The target is an EVE domain-containing protein from bacteria; the sequence shown may be one domain of it. The binder is a nanobody, a single antibody domain that meets its target mainly through three loops, CDR1, CDR2 and CDR3.

Target sequence: MTTWLLKSEPDVYSYDDLVRDQRTHWDGVTSAPAQKHMRAIEEGDEAFIYHSGDEKRIVGLAKVVRGAYEDPDHAGETIASTGEPKFVLFDLAPKKAAKEPVPLSKIKGDKRFAEFTLVKQSRLSVMPVPPALDKVLREWAGL

Starting binder sequence: DVQLVESGGGLVQPGGSLRLSCAASESISSNAPAAWYRQGPGEQRELVAVIKLGGTIRYADSVKGRFTISRDNAKNMVYLLMSNLRPEDTAVYYCNRGIDVPWGQGTQVTVSS

A model of the two together, with the target as the first chain:
Amino acid sequence: MTTWLLKSEPDVYSYDDLVRDQRTHWDGVTSAPAQKHMRAIEEGDEAFIYHSGDEKRIVGLAKVVRGAYEDPDHAGETIASTGEPKFVLFDLAPKKAAKEPVPLSKIKGDKRFAEFTLVKQSRLSVMPVPPALDKVLREWAGL
Amino acid sequence: DVQLVESGGGLVQPGGSLRLSCAASESISSNAPAAWYRQGPGEQRELVAVIKLGGTIRYADSVKGRFTISRDNAKNMVYLLMSNLRPEDTAVYYCNRGIDVPWGQGTQVTVSS
């Protein structure tokens, strides 16, 4: 089981929207580095939902209910060097809202996170969370 | 890297109309977010219009009834039709196609008599 961090603009799709929907496919991710991470996502994995924009905080936890599969709207679009699907989706369901949202400023202020992808790559919207950091984030968020 | 190019801005008199376009340099998911933001002189970038996941459209109160966001997924295009323009609409307009996609240069809209 791997824990991921997924960024979403709350104006586009918030954690409350996920709770309302109970299940969504995670789409709209266009960058090659993010798509590479998505191809490694498996059913049973968990994901922190991070609200970007003005909020800049972890707001809840979701579970992966369907691992990576080819996006049917882009069937046949492949990465020339590997033959892998250029675009994949995976499906999420809400698990638990954070009791205490975790702001980016708190993460940046803790040395344990100095090399964490969220701190280092501001435009990357899909990333794995190292197990040691996963534990810290869950403790902070009351998850 | 996907690159965004906004166009269609210009100088227009109050009450006038403009249609802004946003082109993406390569294929984008058909469900990618689509939004327009604007930034006036000395101001923060603010949301103007968004097509939310699932297709619901939301507008800032200041532009409701005057602006219409739309998209053409086959062409990887997003549009903002602006009508009844006011001096306070003067700003650089930026489109947004998701967190992973860098902002473009924007397109200047100037509304003055």

Residues are numbered sequentially along each chain as shown, not by an antibody numbering scheme. Nobody has measured binding here: every structure and every outcome below is computed by a structure prediction model.

In the starting model, the three loops divide the work. In CDR1, binder Ile28 rests against target Thr30, Ser30 hydrogen-bonds with target Asp73 and His74, Asn31 hydrogen-bonds with target Asp27, and Pro33 lies against target Val12 and Gly28. CDR2 covers the stretch from target Asp11 to Tyr13: binder Val50 and Lys52 touch Val12, Leu53 touches Tyr13, and Arg58 forms a salt bridge with Asp11. Lys52 also forms one with target Asp17. In CDR3, binder Ile99 nestles among target Lys7, Ser8, Glu9 and Ser125, Asp100 hydrogen-bonds with Ser125, and Pro102 meets Arg123. From the framework, binder Leu47 touches Asp11.

Each candidate below is built on the parent, meaning the best design so far. The starting design is the first parent.

### Trial 1: V50Y

Suppose V50Y, in CDR2, were present. Would this candidate become a poorer predicted binder of the target?

Result: Yes, a poorer one is predicted, so the parent stays as it is. In the parent, binder Val50 is a small nonpolar residue resting against target Val12. With tyrosine there, the model no longer settles on a dependable placement. A likely reason is size: tyrosine is much bulkier than valine and may not fit the space beside Val12.

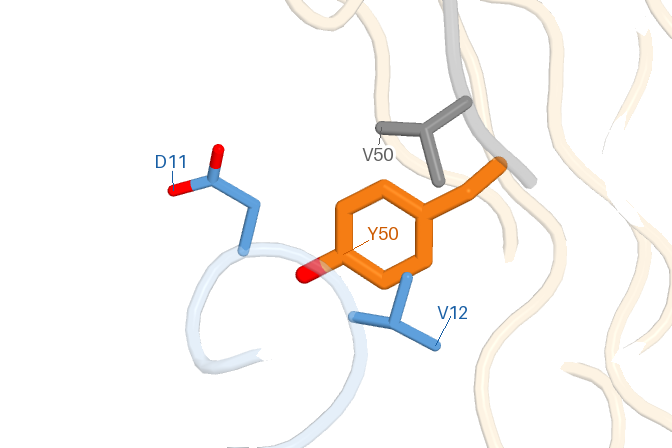
Close-up of V50Y near target Asp11 and Val12, with the old side chain in gray, the new one in orange and the target's residues in blue. Dashes in these pictures mark polar contacts in a single prediction; the text goes by what most predictions agree on, which may be fewer bonds.

### Trial 2: P33D

Is P33D, in CDR1, harmful or helpful to the predicted complex with the target?

Result: Harmful, by prediction, and the substitution is dropped. Binder Pro33 makes nonpolar contact with target Val12 and also touches Gly28. For the aspartate version, no reliable contacts can be read from the model. The change puts a negative charge where the parent has a nonpolar ring, which probably suits a neighbor like Val12 badly.

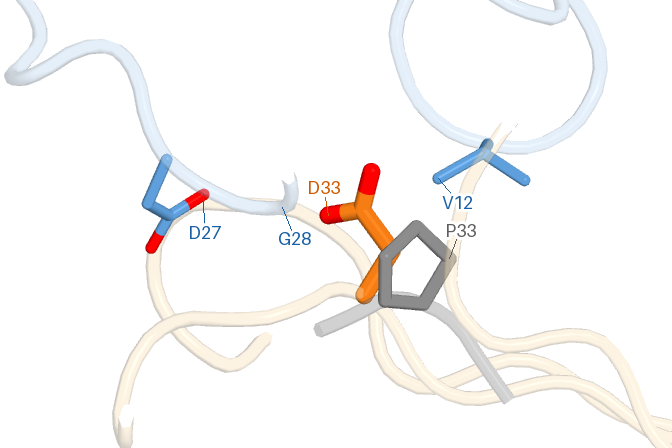
Close-up of P33D, with target Val12, Asp27 and Gly28 drawn.

### Trial 3: I99L

Is predicted binding gained or reduced with I99L, in CDR3?

Result: Reduced, and the parent keeps its isoleucine. Binder Ile99 touches target Lys7, Ser8, Glu9 and Ser125, more target residues than any other side chain in the starting interface. Leucine is just as nonpolar and has the same number of atoms, yet the model cannot place this candidate with any certainty. The contacts do not explain why so mild a substitution costs anything.

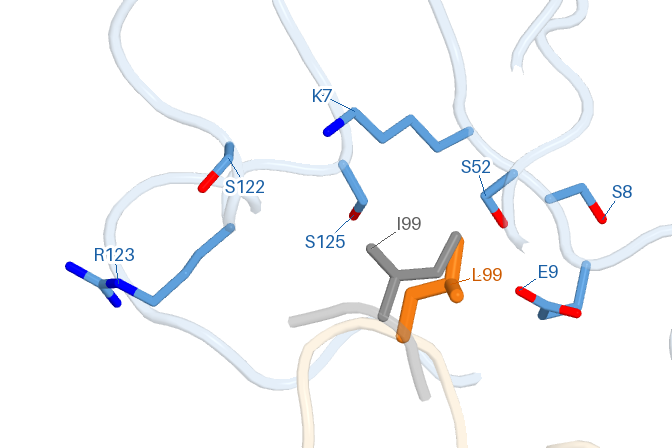
Close-up of I99L, with target Lys7, Ser8, Glu9, Ser52, Ser122, Arg123 and Ser125 drawn.

### Trial 4: I28N with D100W

Rate I28N, in CDR1, together with D100W, in CDR3, as positive, negative or null for predicted affinity.

Result: Negative, most likely, and neither substitution is kept. Binder Ile28 lies against target Thr30. Binder Asp100 touches target Ser31 and hydrogen-bonds with Ser125, both with its side chain and with its backbone. Neither new residue has a trustworthy position in the model. Tryptophan is large and has no acidic group, so losing Asp100's polar contacts may well matter, but the two changes arrive together and the damage cannot be assigned to either one.

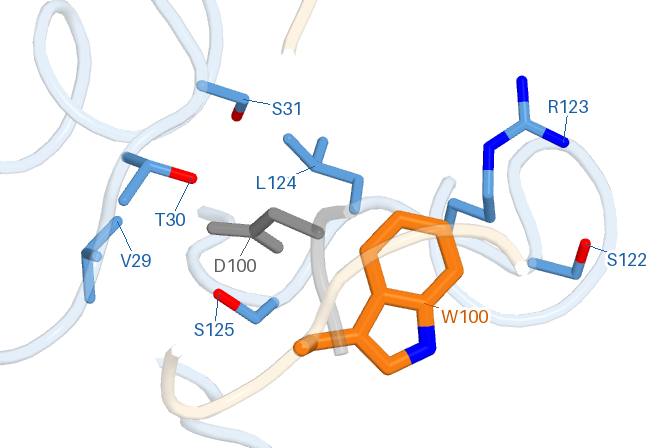
Close-up of D100W laid onto the earlier design's pose, with target Val29, Thr30, Ser31, Ser122, Arg123, Leu124 and Ser125 drawn.

### Trial 5: A32D with R97K

Real talk: is a candidate with A32D, in CDR1, and R97K, in CDR3, bad news for predicted binding?

Result: Yes, predicted binding suffers, and the parent is unchanged. Little contact was at stake. Binder Ala32 only grazes target Gly28, and binder Arg97 has no lasting contact with the target at all. The model offers no dependable pose for the pair, so the contacts do not show why it does worse, or which substitution is to blame.

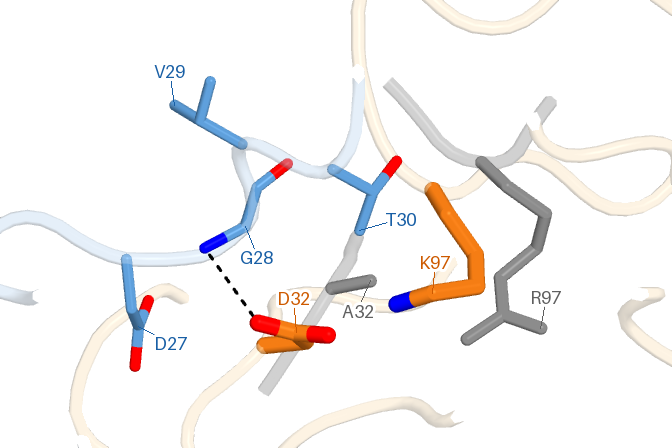
Close-up of A32D and R97K, with target Asp27, Gly28, Val29 and Thr30 drawn.

### Trial 6: L53F with R97T

Suppose L53F, in CDR2, and R97T, in CDR3, were present. Would this candidate become a poorer predicted binder?

Result: Yes, a poorer one is predicted, and both substitutions are set aside. Binder Leu53 sits against target Tyr13, while Arg97 again has no steady partner on the target. The candidate's own contacts are too uncertain to read. Nothing here separates the effect of phenylalanine at 53 from that of threonine at 97.

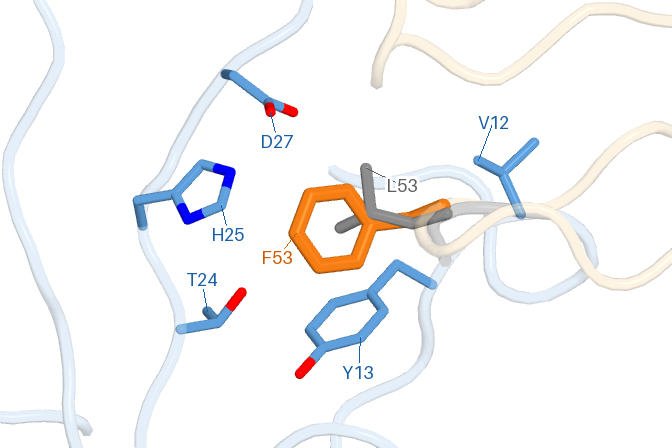
Close-up of L53F laid onto the earlier design's pose, with target Val12, Tyr13, Thr24, His25 and Asp27 drawn.

### Trial 7: V101Y

Is V101Y, in CDR3, harmful or helpful to the predicted complex?

Result: Harmful, by prediction, so valine stays. Binder Val101 makes only slight contact with target Thr30. The model gives no firm position for the tyrosine. Tyrosine is far larger than valine, and this part of the interface may lack room for it.

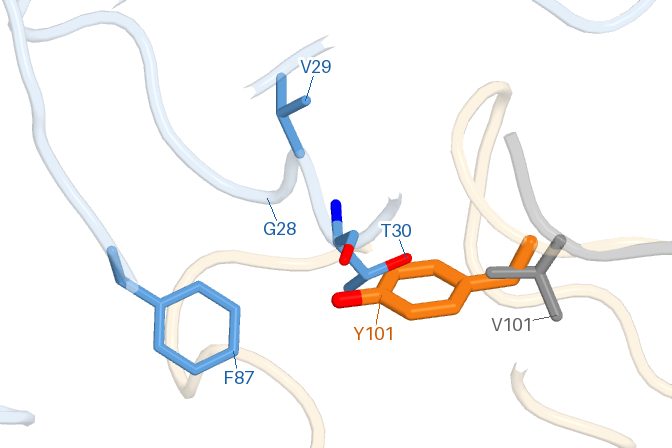
Close-up of V101Y laid onto the earlier design's pose, with target Gly28, Val29, Thr30 and Phe87 drawn.

### Trial 8: S30K

Is predicted binding gained or reduced with S30K, in CDR1?

Result: Gained, and S30K is carried forward into a new parent. Binder Ser30 hydrogen-bonds with target Asp73 through its side chain and with His74 through its backbone. Lys30 keeps the backbone bond to His74, hydrogen-bonds with the backbone of Asp73, and lies against both residues. The longer side chain probably helps by covering more of this patch. Nearby, binder Ser29 gains contact with target Gly28 and a backbone hydrogen bond to Thr30, and binder Val101 now rests more firmly on Thr30.

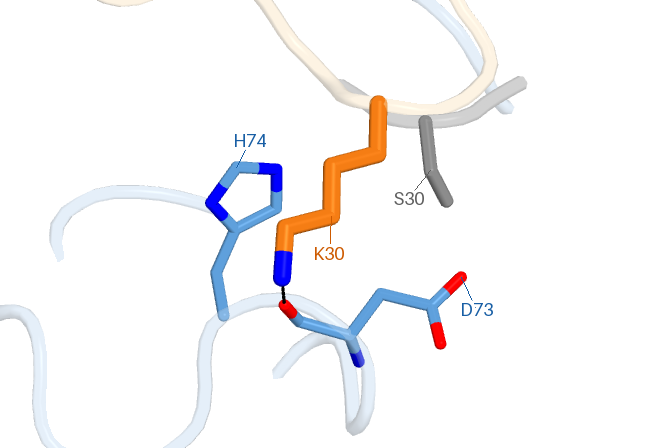
Close-up of S30K, with target Asp73 and His74 drawn.

### Trial 9: S29N

Rate S29N, in CDR1, as positive, negative or null for predicted affinity.

Result: Positive, most likely, and by a large margin; S29N joins the parent. Binder Ser29 touches target Gly28 and hydrogen-bonds with Thr30 through its backbone. Asn29 keeps both contacts, then adds side-chain hydrogen bonds to His74 and to the backbone of Val29, along with contact with Val29, Thr30 and Phe87. A larger polar side chain that can reach several partners is the likely benefit. It outweighs some losses in the model: Lys30 from Asp73, Pro33 from Gly28, and Lys52 from Val12.

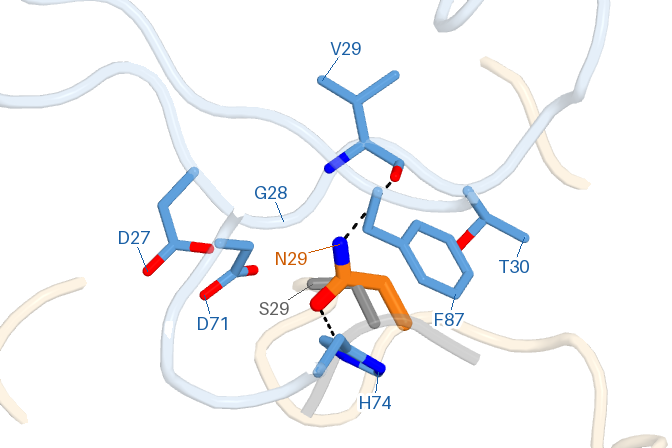
Close-up of S29N, with target Asp27, Gly28, Val29, Thr30, Asp71, His74 and Phe87 drawn.

### Trial 10: L53F

Real talk: is L53F in CDR2, this time on its own, bad news for predicted binding?

Result: No, good news: predicted binding rises, and L53F is carried forward. Binder Leu53 touches target Val12 and Tyr13, and its backbone hydrogen-bonds with the backbone of Val12. Phe53 keeps that bond and the contact with Tyr13, then reaches His25 and Asp27. A broad aromatic ring plausibly suits neighbors such as Tyr13 and His25. Binder Ile99 also gains contact with target Arg123. The same substitution did worse in Trial 6, but there it came with R97T and on a different parent, so the cause of that difference stays open.

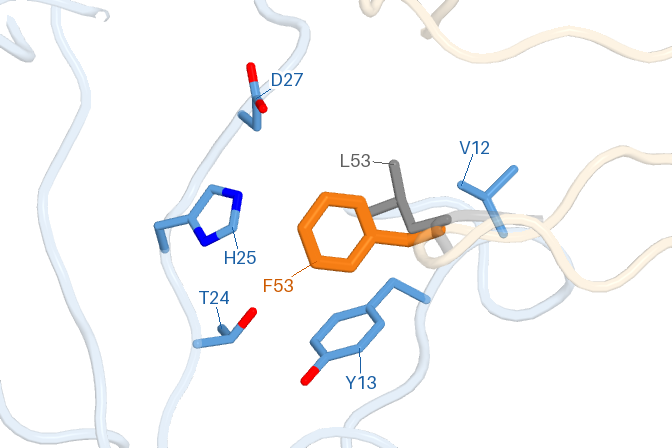
Close-up of L53F, with target Val12, Tyr13, Thr24, His25 and Asp27 drawn.

### Trial 11: K30M

Suppose K30M, in CDR1, were present. Would this candidate become a poorer predicted binder?

Result: No, about as good as before, by prediction; the parent keeps its lysine. In this parent, binder Lys30 lies against target His74 and hydrogen-bonds with it through the backbone. Met30 does both and also touches Asp73. Methionine is long like lysine but uncharged, which suggests that length matters more here than positive charge.

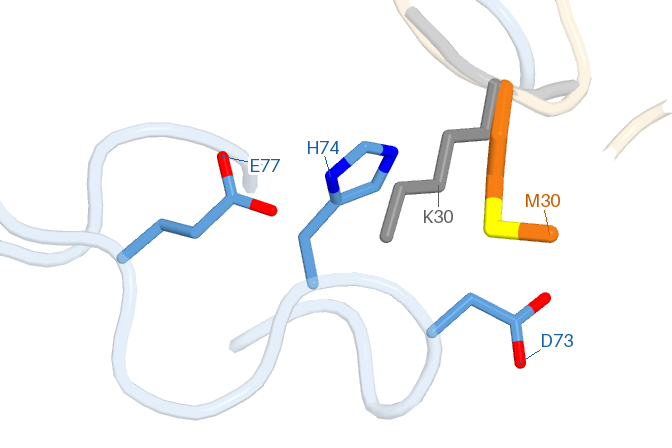
Close-up of K30M, with target Asp73, His74 and Glu77 drawn.

### Trial 12: N31S

Is N31S, in CDR1, harmful or helpful to the predicted complex?

Result: Harmful, and strongly so in the prediction; asparagine stays. Binder Asn31 touches target Asp27 and hydrogen-bonds with Asp73. Ser31 still touches Asp27 but loses the bond to Asp73, probably because its side chain is shorter. Contacts in CDR3 thin out too: Ile99 loses target Ser52, and Asp100 loses Thr30.

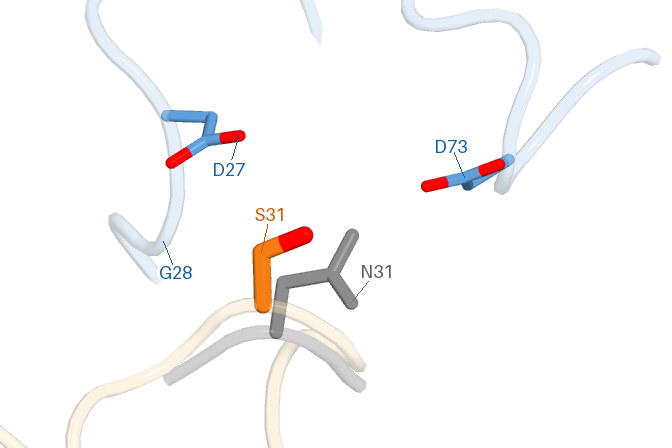
Close-up of N31S, with target Asp27, Gly28 and Asp73 drawn.

### Trial 13: P102E

Is predicted binding gained or reduced with P102E, in CDR3?

Result: Reduced, by a large amount, and the parent keeps proline. Binder Pro102 rests against target Arg123. On charge alone, a glutamate facing an arginine might look attractive, yet the model finds no dependable arrangement for it. The contacts do not reveal why the loss is so large.

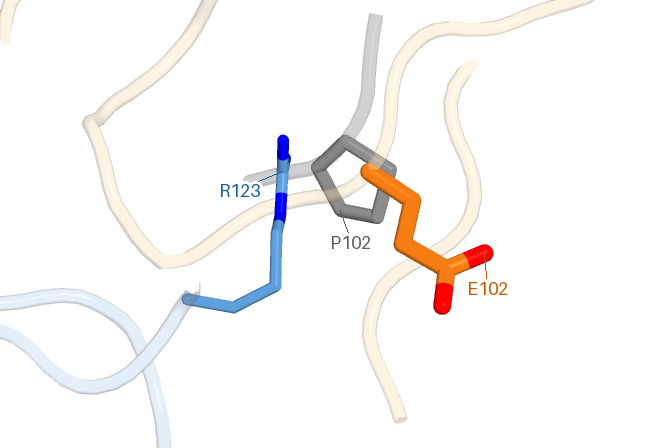
Close-up of P102E, with target Arg123 drawn.

### Trial 14: V101Y

Rate V101Y, in CDR3 and now on the improved parent, as positive, negative or null for predicted affinity.

Result: Negative, most likely, and heavily so; valine stays again. Binder Val101 now has a fuller contact with target Thr30 than it had in the starting design. As in Trial 7, the tyrosine has no trustworthy placement. Its bulk remains the likeliest problem, and this time the predicted loss is greater.

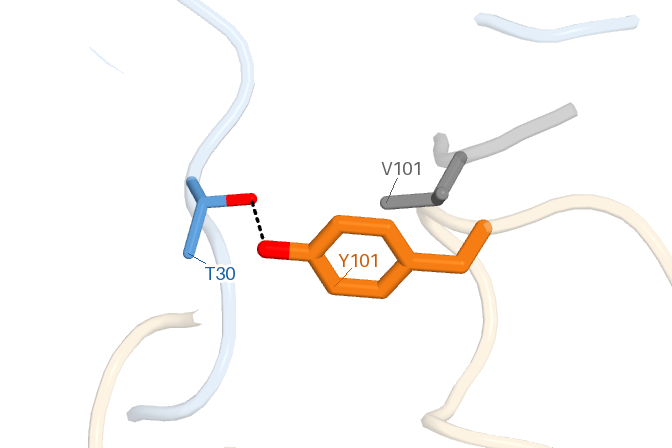
Close-up of V101Y, with target Thr30 drawn.

### Trial 15: S27G with R58K

Real talk: is a candidate with S27G, at the start of CDR1, and R58K, in CDR2, bad news for predicted binding?

Result: No, good news: predicted binding rises, and both substitutions enter the parent. Position 27 has only faint contact before and after, near target Thr30 and Phe87, with Lys86 added for glycine. At position 58, lysine keeps arginine's salt bridge with target Asp11. Elsewhere, Lys30 regains Asp73, while Asn31 loses its contact with Asp27 and Lys52 its salt bridge with Asp17. These mixed changes do not explain the gain, and it cannot be credited to either substitution alone.

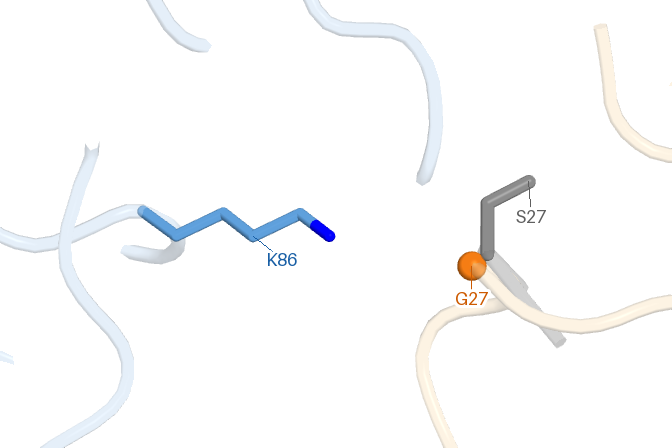
Close-up of S27G, with target Lys86 drawn.

### Trial 16: K52R with F53L

Suppose K52R and F53L, neighbors in CDR2, were present. Would this candidate become a poorer predicted binder?

Result: Yes, a poorer one is predicted, so Lys52 and Phe53 stay. Arg52 looks good on paper: it keeps lysine's hydrogen bond to the backbone of target Asp11, touches Asp11 and forms a salt bridge with Asp17. Leu53 keeps the backbone bond to Val12 and the contact with Tyr13 but gives up His25 and Asp27. The smaller side chain at 53 may explain the loss, in line with Trial 10, though the pairing leaves that unproven.

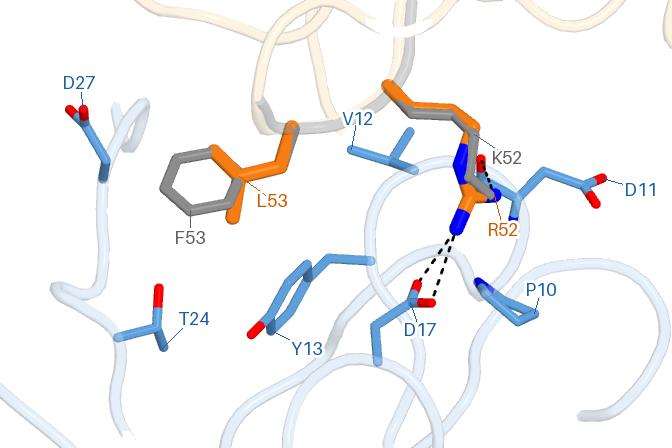
Close-up of F53L and K52R, with target Pro10, Asp11, Val12, Tyr13, Asp17, Thr24 and Asp27 drawn.

### Trial 17: I99K

Is I99K, in CDR3, harmful or helpful to the predicted complex?

Result: Harmful, by a wide margin in the prediction; isoleucine stays. Binder Ile99 now touches target Lys7, Ser8, Ser52, Arg123 and Ser125. The model cannot reliably place a lysine here. Putting a positive charge near Lys7 and Arg123, both positively charged themselves, is a likely source of trouble.

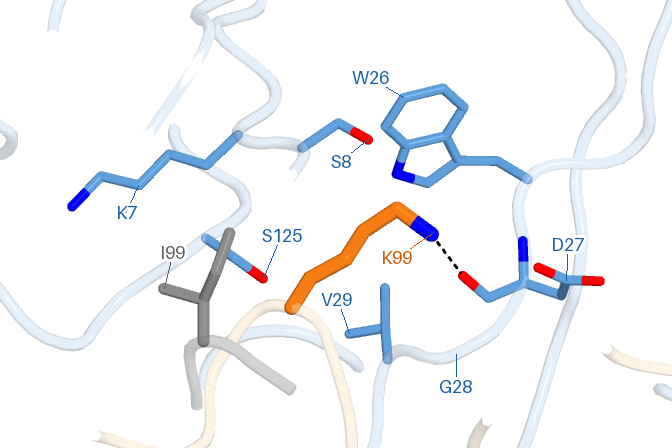
Close-up of I99K, with target Lys7, Ser8, Trp26, Asp27, Gly28, Val29 and Ser125 drawn.

### Trial 18: F53D

Is predicted binding gained or reduced with F53D, in CDR2?

Result: Reduced, and greatly, so the parent keeps phenylalanine. Phe53 touches target Tyr13, His25 and Asp27 and shares a backbone hydrogen bond with Val12. Asp53 holds none of these. Lys52 and Lys58 also lose their links to Asp11, and Lys30 loses Asp73, while Asn31 gains contacts with Asp27 and Asp71. Swapping an aromatic ring for a negative charge, close to the target's own Asp27, probably drives the loss.

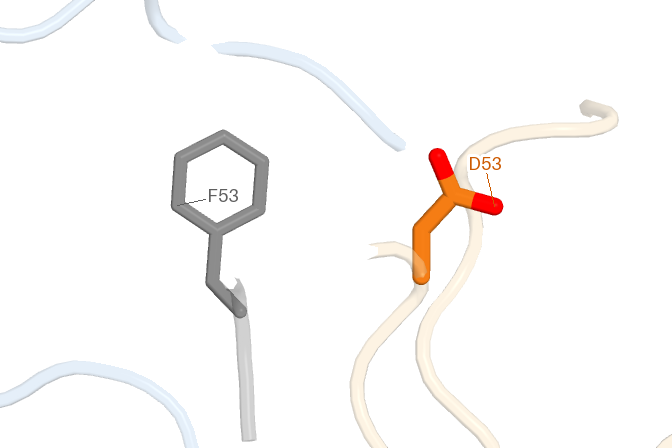
Close-up of F53D, with the old binder laid onto the new pose and no target residue close enough to be drawn.

### The overall best design

The best design is the parent that emerged from Trial 15. It carries S27G, S29N, S30K, L53F and R58K, and it is predicted to bind far better than the starting design.

Final binder sequence: DVQLVESGGGLVQPGGSLRLSCAASEGINKNAPAAWYRQGPGEQRELVAVIKFGGTIKYADSVKGRFTISRDNAKNMVYLLMSNLRPEDTAVYYCNRGIDVPWGQGTQVTVSS

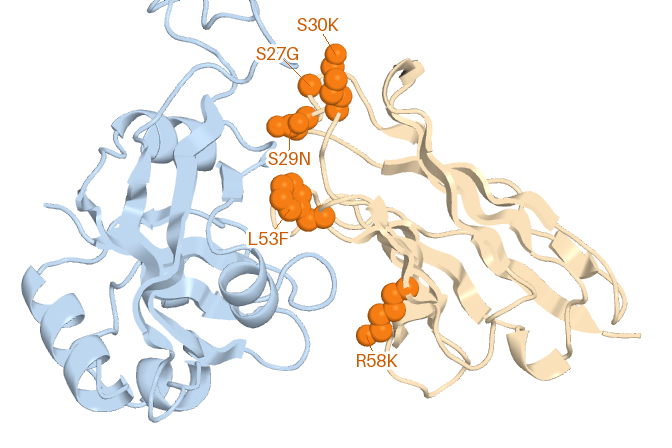
The whole final complex, with the target in pale blue, the binder in pale orange, and the side chains that differ from the start as orange spheres.

### What this target wants from a binder

The predictions favor a CDR1 that reaches its polar neighbors. Position 29 does best with asparagine, which bonds with target Val29, Thr30 and His74. Position 30 favors a long side chain over serine, and lysine and methionine come out about equal. Position 31 favors asparagine, whose bond to Asp73 is lost with serine.

In CDR2, position 53 favors a large aromatic side chain beside Tyr13 and His25. Aspartate there is strongly disfavored, and leucine looks weaker, although phenylalanine also failed once when paired with R97T. Position 58 wants a positive charge facing Asp11; lysine and arginine both supply it, and the choice between them was never tested alone. Lys52 also serves Asp11, and arginine there remains unresolved because it was tried only alongside F53L.

Small or compact nonpolar residues hold the rest together: Val50 and Pro33 by target Val12, Val101 by Thr30, Pro102 by Arg123, and Ile99 in its pocket of Lys7, Ser8, Ser52, Arg123 and Ser125. Position 99 looks especially strict, since even leucine is predicted to be worse. Asp100 makes several polar contacts and is best left alone, though its replacement was tested only together with I28N.

What the predictions advise against is tyrosine at 50 or 101, acidic residues at 33, 53 or 102, and a positive charge at 99. These remain modelled preferences, and only a binding experiment could confirm them.